Fitting an antibody to a charged helical face of a SnoaL-like protein

How do you grip a surface that mixes positive charge, negative charge and small nonpolar patches? Burying a charged side chain costs it water, so a binder generally has to offer a polar partner in return while still packing closely nearby. That is the problem posed by this largely helical site on a bacterial SnoaL-like domain-containing protein.

The target sequence: MDAAEIVTAYWKAARARDWAGFGELLADDVVYELPQTRERVRGREAYVRFNAEYPGDWDIEPIRITGDARHAASWMRFTVDGAEQTQVGFFELDDTGRIARIADFWPTPYEPPLGREHLVERY

The starting antibody Fv: VH: QVQLVQSGAEVKKPGESVKVSCKASGYTLVPNRIHWVRQAPGQGLEWMGWINLDLGLAQYNEKFKGRVTITADKSTSTAYMELSSLRSEDTAVYYCARYDVLDDYWGQGTTVTVSS VL: DIQMTQSPSSLSASVGDRVTITCKASQNIYGLLAWYQQKPGKAPKLLISSWDPLQSGVPSRFSGSGSGTDFTLTISSLQPEDFATYFCQQERKGTYTFGQGTKVEIK

This is the structural model for those sequences.
């Protein structure tokens, strides 16, 4: 399986709240980072708990997952309580084919700069 | 190529136990789980539980909790399902199966007959 | 526990008919529902995956729809090889509960 297939299984397990299956895809010493907040979680058990304790009746769906033998990126639609968010993530497998490193991004919408309205359309 | 080969048919009396084996071969799927699913004559499919062959972790259908034990021998890539305190309604074909995001693979089935 | 209720339990149809089978979950399973086909004496076969709705080799006459708790399998024009039993299966929380099945018989 390539990294895109592993990351697809990872998001399916999270969506399902199959935390055992979620953990089975992780390296024992996985490192998860949120660069936007400078937070880090180390280890499979801690990272599984980090996800399992996320509150709300949320859902997550793929927009695009792409990768090669070792690395993948995900672009996901996240929803909770009617609010939609975007997830962008970067994943690296170890030599056993398990996810060893994750960089997780949650971009916040912002108002476009003034002065370029003639170059774009809003959607 | 993924293959699942199960042990042969069994005839049992009520109150006895049965242990069915499932040998997996071919490339390893992730998660590395073997599922057990049964089907009584003329009836539907009933998921019994799974075991992870690497970790030895198992999860069970609550209906069978207390009567079913699913184990694994990692050295032989073999899963086992043992059902105790058999009743006539446990007469069924017992399948092992593997699932991933792309495909499913099933053993040939093991017929277990429970009769007095 | 998540219970799956499938209807009808059986139906009779002719080649060329449109067939609809429904499956209802006792609680929200999002889109985590798969459909299986089983012919007599054979193991079940995955027809529509919960994550990838188009399985390789599945004819376009088969389609799945729904989310949350209510799901439908549709066969737009029944063919002779489609006379079988169909099962839905939920995949939430590491459990894999099946519906009771729908037998599609020749009229």
């Amino acid at each position: 399986m390539d990294a895109a297939e592993i990351v697809t299984a990872y998001w399916k397990a999270a969506r399902a709240r199959d935390w055992a299956g979620f953990g089975e895809l992780l390296a024992d010493d996985v490192v998860y980072e949120l660069p936007q907040t400078r937070e880090r979680v180390r280890g499979r058990e801690a990272y599984v708990r980090f996800n399992a304790e996320y509150p709300g009746d949320w859902d997550i769906e793929p927009i695009r997952i792409t990768g090669d033998a070792r690395h993948a990126a995900s672009w996901m639609r996240f929803t909770v309580d009617g609010a939609e968010q975007t997830q962008v993530g970067f994943f690296e497998l170890d030599d056993t084919g398990r996810i060893a490193r994750i960089a997780d991004f949650w971009p916040t919408p912002y108002e476009p700069p003034l002065g370029r309205e003639h170059l774009v359309e809003r959607y | 190529q993924v293959q699942l080969v199960q042990s042969g048919a069994e005839v049992k009396k009520p109150g006895e136990s049965v242990k069915v084996s499932c040998k997996a071969s071919g490339y390893t799927l992730v998660p590395n789980r073997i599922h057990w699913v049964r089907q009584a004559p003329g009836q539907g499919l009933e998921w019994m539980g799974w075991i992870n062959l690497d970790l030895g972790l198992a999860q069970y259908n609550e209906k069978f909790k207390g009567r079913v034990t699913i184990t694994a021998d990692k050295s032989t890539s073999t899963a086992y399902m043992e059902l105790s305190s058999l009743r006539s309604e446990d007469t069924a074909v017992y399948y092992c199966a593997r699932y991933d995001v792309l495909d499913d693979y099933w053993g040939q089935g093991t017929t277990v007959t429970v009769s007095s | 526990d998540i219970q799956m209720t499938q209807s009808p339990s059986s139906l009779s149809a002719s080649v060329g008919d449109r067939v609809t089978i429904t499956c209802k979950a006792s609680q929200n399973i999002y889109g985590l529902l798969a459909w299986y086909q089983q012919k007599p004496g054979k193991a079940p076969k995955l027809l529509i995956s919960s994550w990838d709705p188009l399985q390789s080799g599945v004819p376009s006459r088969f389609s799945g729809s729904g989310s949350g708790t209510d799901f439908t399998l549709t066969i737009s024009s029944l063919q002779p090889e489609d006379f079988a039993t169909y099962f839905c299966q939920q995949e939430r929380k590491g459990t894999y509960t099946f519906g009771q099945g729908t037998k599609v018989e020749i009229k």

All structures and binding outcomes here come from computation, and none from measurement. Antibody residues are marked HC (heavy chain) or LC (light chain) and numbered sequentially along each chain; unmarked residues are the target's. Each trial modifies the reference, the best design so far.

Trial 1 is HC D100L + LC L32N. The aspartate has no steady target contact, while the leucine, in CDR-L1, lies against K12, R15 and A16. Predicted binding is essentially unchanged, so the reference stays. HC L100 only grazes K12, and LC N32 trades packing on K12 for a hydrogen bond to the R15 backbone, perhaps an even exchange.

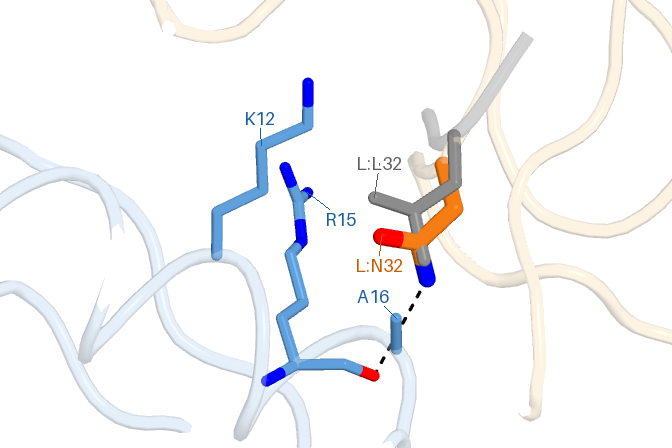
LC L32N beside K12, R15 and A16, with the old side chain gray, the new one orange and target residues blue. In every panel, a dashed line is a polar contact in that particular model; the discussion ignores those that don't recur across predictions.

Trial 2 makes HC L55F + LC K93G. The CDR-H2 leucine rests on E24, and the CDR-L3 lysine forms a backbone-to-backbone hydrogen bond with A16. Predicted affinity is higher, and this becomes the reference. The phenylalanine reaches R44 as well as E24, while glycine keeps the backbone bond. Broader packing may help, as may shedding a positive charge near R17.

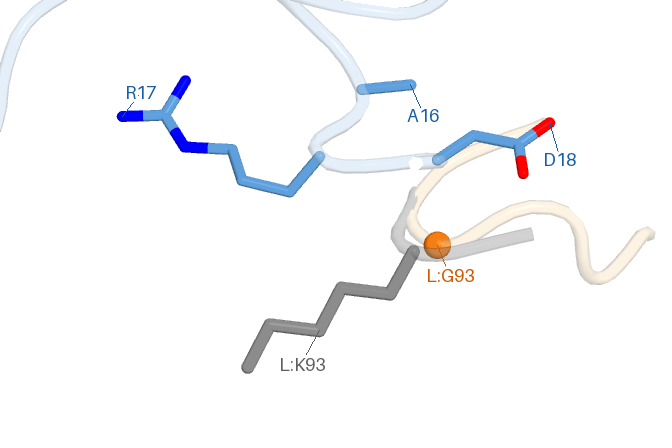
LC K93G with target A16, R17 and D18.

Trial 3 tests HC V101T + LC L32Y. The CDR-H3 valine covers E5, T8 and A9, and the leucine still meets K12, R15 and A16. Predicted binding is far weaker, and the model cannot place the antibody reliably. A hydroxyl may be unwelcome on the valine's patch, or tyrosine may be too bulky against the helix.

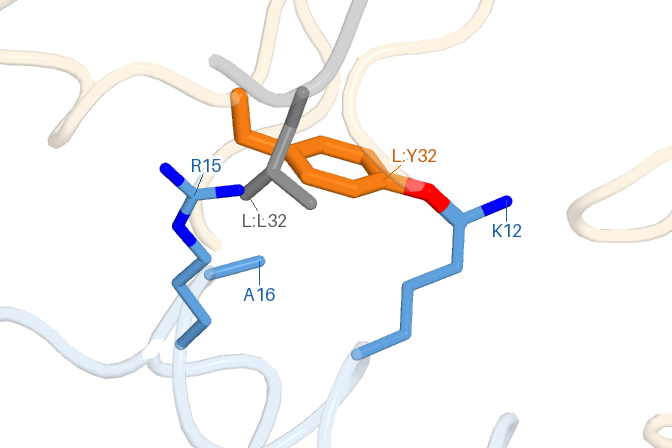
LC L32Y with target K12, R15 and A16.

Trial 4 introduces two tryptophans, HC V30W + LC G31W. The CDR-H1 valine contacts I6 and L25, and the glycine just brushes R15. The predicted effect is strongly negative, again without a trustworthy binding arrangement. Crowding at either position is plausible, though there are no new contacts to confirm it.

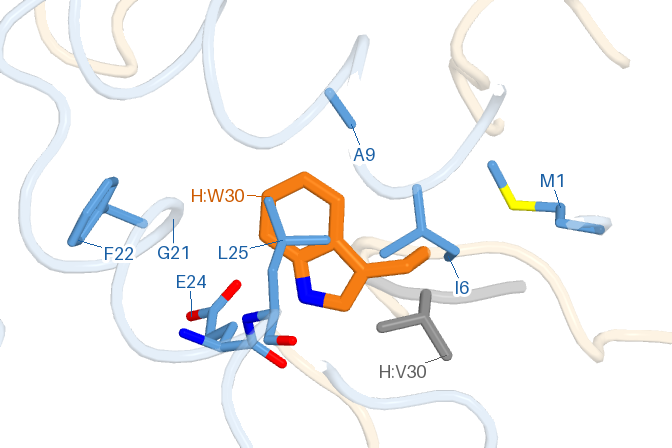
HC V30W, laid onto the earlier design's pose, with target M1, I6, A9, G21, F22, E24 and L25.

Trial 5 combines HC L102F + LC L32D. The first leucine touches E5 from CDR-H3, and the second sits on K12, R15 and A16. The pair is predicted to boost binding and is carried forward. HC F102 stays on E5, while LC D32 forms a salt bridge with R15. LC S50 also gains a hydrogen bond to R15, and LC R92 one to its backbone. This polar network is a likely contributor, although the phenylalanine may share the credit.

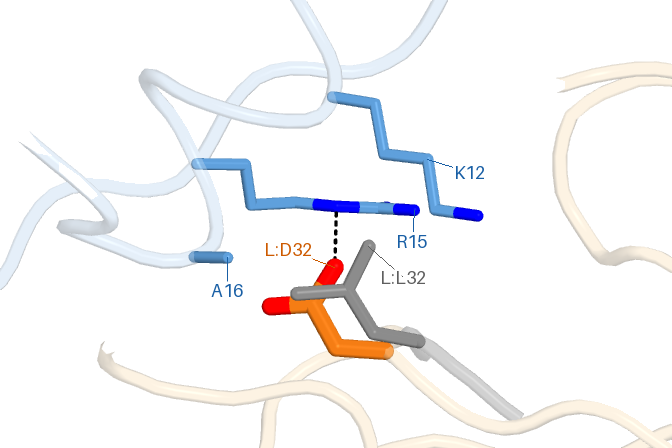
LC L32D with target K12, R15 and A16.

Trial 6 is LC Y30I + LC Y96I. The first tyrosine lies against R15, D57 and D59 and hydrogen-bonds to D57; the second scarcely reaches D18. The variant underperforms badly in silico. LC I30 retains only D59, LC I96 has no steady contact, and all three new bonds to R15 disappear. The ring at LC 30 may help organize that network.

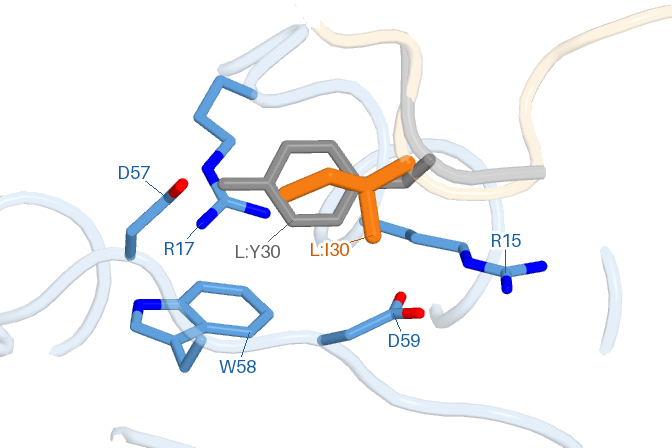
LC Y30I with target R15, R17, D57, W58 and D59.

Trial 7 pairs HC L29K + HC D100L. The leucine packs against M1, which the aspartate touches only faintly. Predicted binding is stronger, and both substitutions enter the reference. HC K29 now merely skims M1, and HC L100 skims E5, so the contacts do not explain the gain. Removing negative charge near E5 might help, but HC D100L brought no net gain in trial 1.

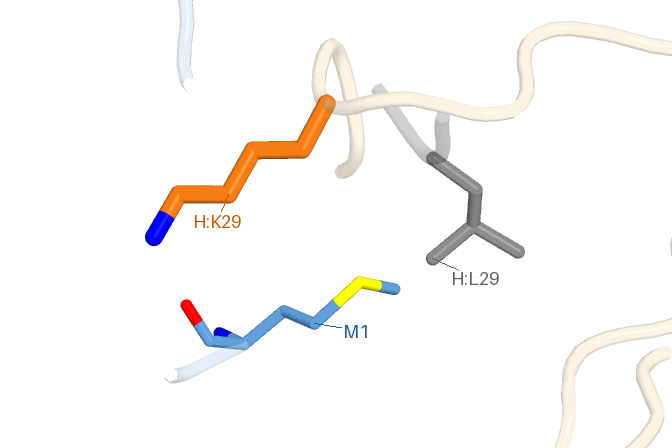
HC L29K with target M1.

Trial 8 changes CDR-L3 with LC E91D + LC R92L. The glutamate forms a salt bridge with K12. The arginine bonds to the R15 backbone and contacts A16, close to the like charge of R17. Predicted affinity is lower. LC D91 keeps the bridge and LC L92 keeps A16, but the backbone bond is gone and LC D32 leaves A16. Those losses may outweigh any relief from repulsion.

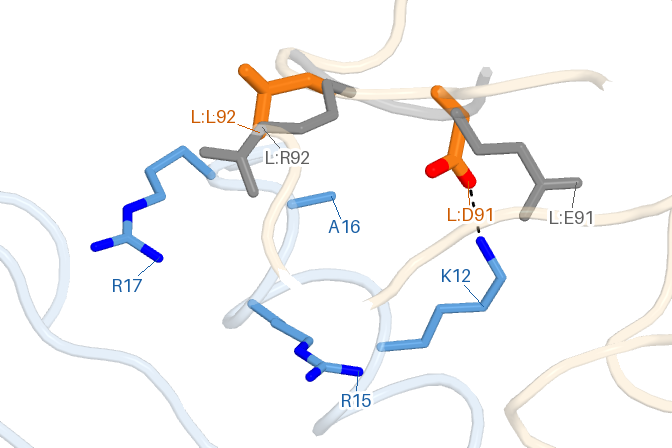
LC R92L + LC E91D with target K12, R15, A16 and R17.

Trial 9 tries LC R92W + LC G93H, replacing the same arginine, with its R15 and A16 contacts, and the glycine bonded to the A16 backbone. This is predicted to diminish binding. Both rings pack against R17, and the A16 backbone bond survives. Extra packing apparently does not compensate for losing the arginine's hydrogen bond, though histidine could carry its own cost.

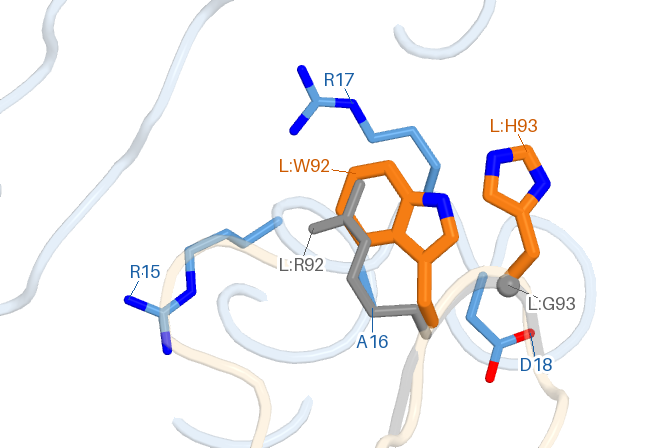
LC R92W + LC G93H with target R15, A16, R17 and D18.

Trial 10 makes HC F55L + LC R92K. The phenylalanine spans E24 and R44, while the arginine holds R15 and A16. Predicted binding is weaker. Leucine hardly reaches E24, lysine hardly reaches A16, and LC D32 switches its salt bridge from R15 to K12. Positive charge alone seems not to reproduce the arginine's contacts, but the lost ring may matter too.

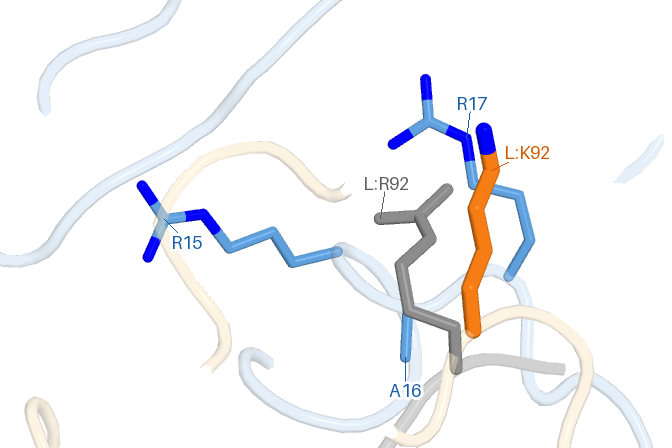
LC R92K with target R15, A16 and R17.

Trial 11 is HC R33Y + LC E91D. The CDR-H1 arginine forms salt bridges with both D18 and E24, and the glutamate pairs with K12. Predicted affinity is much lower. The antibody shifts: tyrosine engages only D18, LC D91 turns to R15, and HC D54 loses its bridge to R98. Since LC D91 kept K12 in trial 8, losing the arginine is the likelier trigger.

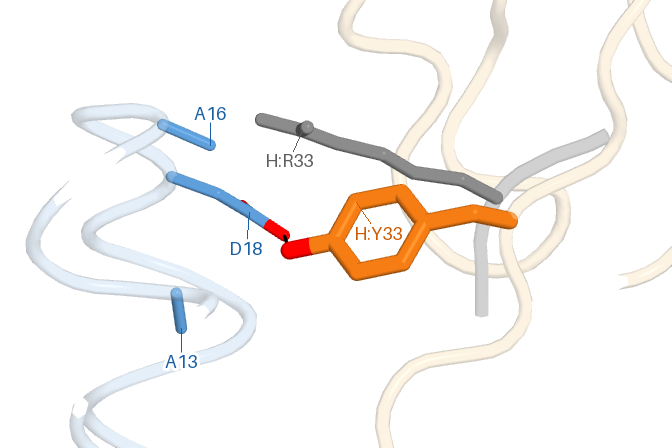
HC R33Y, with the old binder laid onto the new pose, beside target A13, A16 and D18.

Trial 12 brings HC P31L + LC G93L. The CDR-H1 proline touches L25, and the glycine makes its backbone bond to A16. The variant outperforms the reference in silico and replaces it. HC L31 spreads across M1, A9 and L25, while LC L93 keeps the bond and adds packing on R17. Both probably bury more surface, this time with LC R92 left in place.

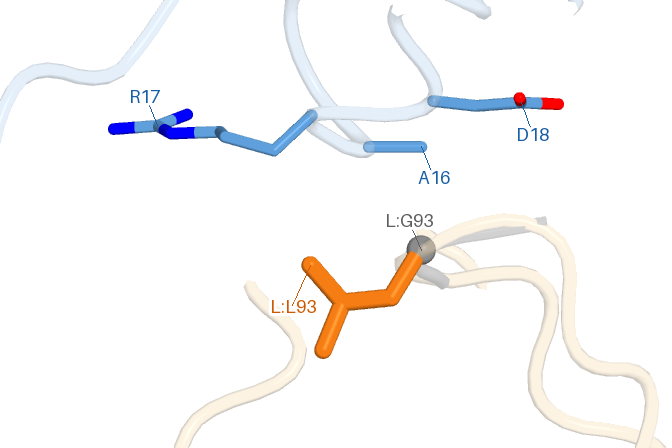
LC G93L with target A16, R17 and D18.

Trial 13 applies LC D32L + LC E91G to the acids that pair with R15 and K12, respectively. The predicted effect is sharply negative. Leucine still packs on R15 and A16, but both salt bridges vanish, along with the hydrogen bonds from LC G31 and LC R92 to R15. Earlier references accommodated this leucine, so the missing glutamate may account for much of the drop.

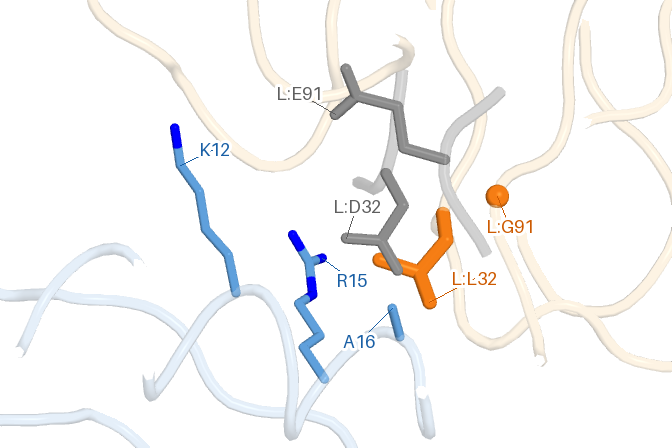
LC D32L + LC E91G with target K12, R15 and A16.

Trial 14 tests HC R33Q + HC F102Y. The arginine bridges D18 and E24, and the phenylalanine lies on E5 and T8. Predicted binding is much weaker. Glutamine offers only a hydrogen bond to E24, and tyrosine hydrogen-bonds to T8 while staying on E5. Neutral hydrogen bonds seem a poor substitute for two salt bridges, although the added hydroxyl could also hurt.

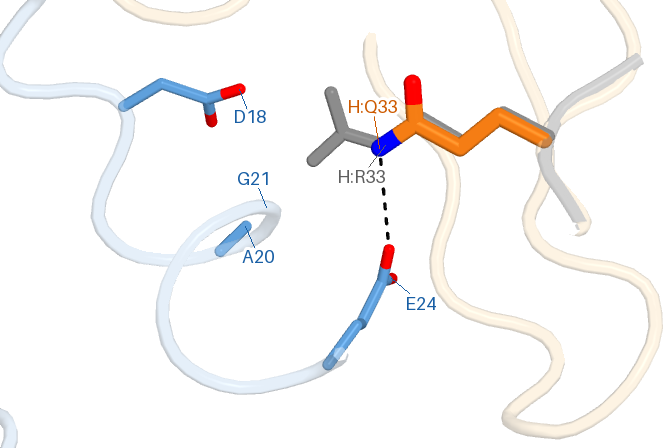
HC R33Q with target D18, A20, G21 and E24.

Trial 15 combines HC R33Y + HC N52R. The arginine pairs with D18 and E24, while the CDR-H2 asparagine packs against E24 and hydrogen-bonds to it. Predicted affinity is far lower, and no dependable complex emerges. An arginine at HC 52 apparently cannot stand in for the one removed, and may itself crowd E24.

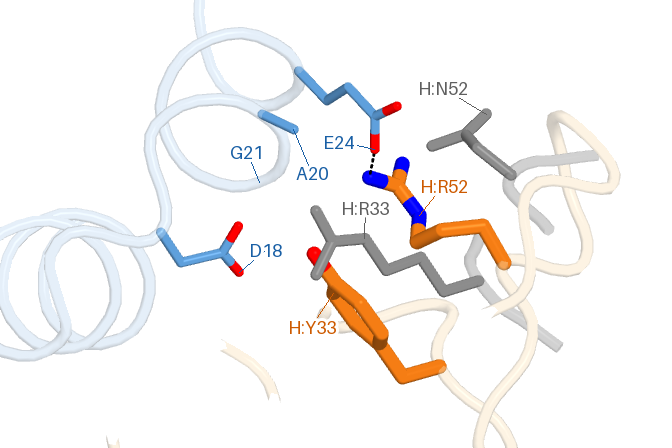
HC R33Y + HC N52R with target D18, A20, G21 and E24.

The best design is the one from trial 12, with a confidently modelled interface and far stronger predicted binding than the start. It carries HC L29K + HC P31L + HC L55F + HC D100L + HC L102F + LC L32D + LC K93L.

Its sequence: VH: QVQLVQSGAEVKKPGESVKVSCKASGYTKVLNRIHWVRQAPGQGLEWMGWINLDFGLAQYNEKFKGRVTITADKSTSTAYMELSSLRSEDTAVYYCARYLVFDDYWGQGTTVTVSS VL: DIQMTQSPSSLSASVGDRVTITCKASQNIYGDLAWYQQKPGKAPKLLISSWDPLQSGVPSRFSGSGSGTDFTLTISSLQPEDFATYFCQQERLGTYTFGQGTKVEIK

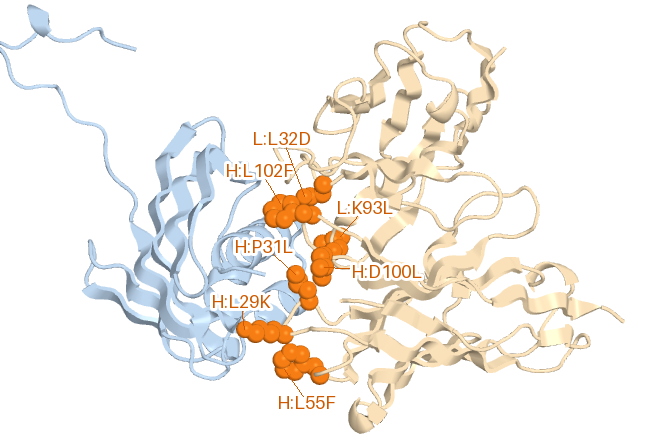
The final complex, target pale blue and binder pale orange, with side chains that differ from the start as orange spheres.

Because substitutions came in pairs, the lessons for single positions are inferences. The predictions favor matched charges: arginine at HC 33 between D18 and E24, glutamate at LC 91 facing K12, and aspartate at LC 32 facing R15. They also favor keeping LC Y30 on D57 and LC R92 on the R15 backbone. The HC D54 bridge to R98 and the broad packing of LC W51, from T8 to P62, feature in both the starting and final designs, though neither position was varied.

Around these anchors, the predictions favor nonpolar side chains of suitable size: valine at HC 30 and HC 101, leucine at HC 31 and LC 93, and phenylalanine at HC 55 and HC 102. They argue against trading salt bridges for neutral contacts, replacing LC R92 just to escape a nearby like charge, and putting large rings at HC 30, LC 31 or LC 32, where space appears limited.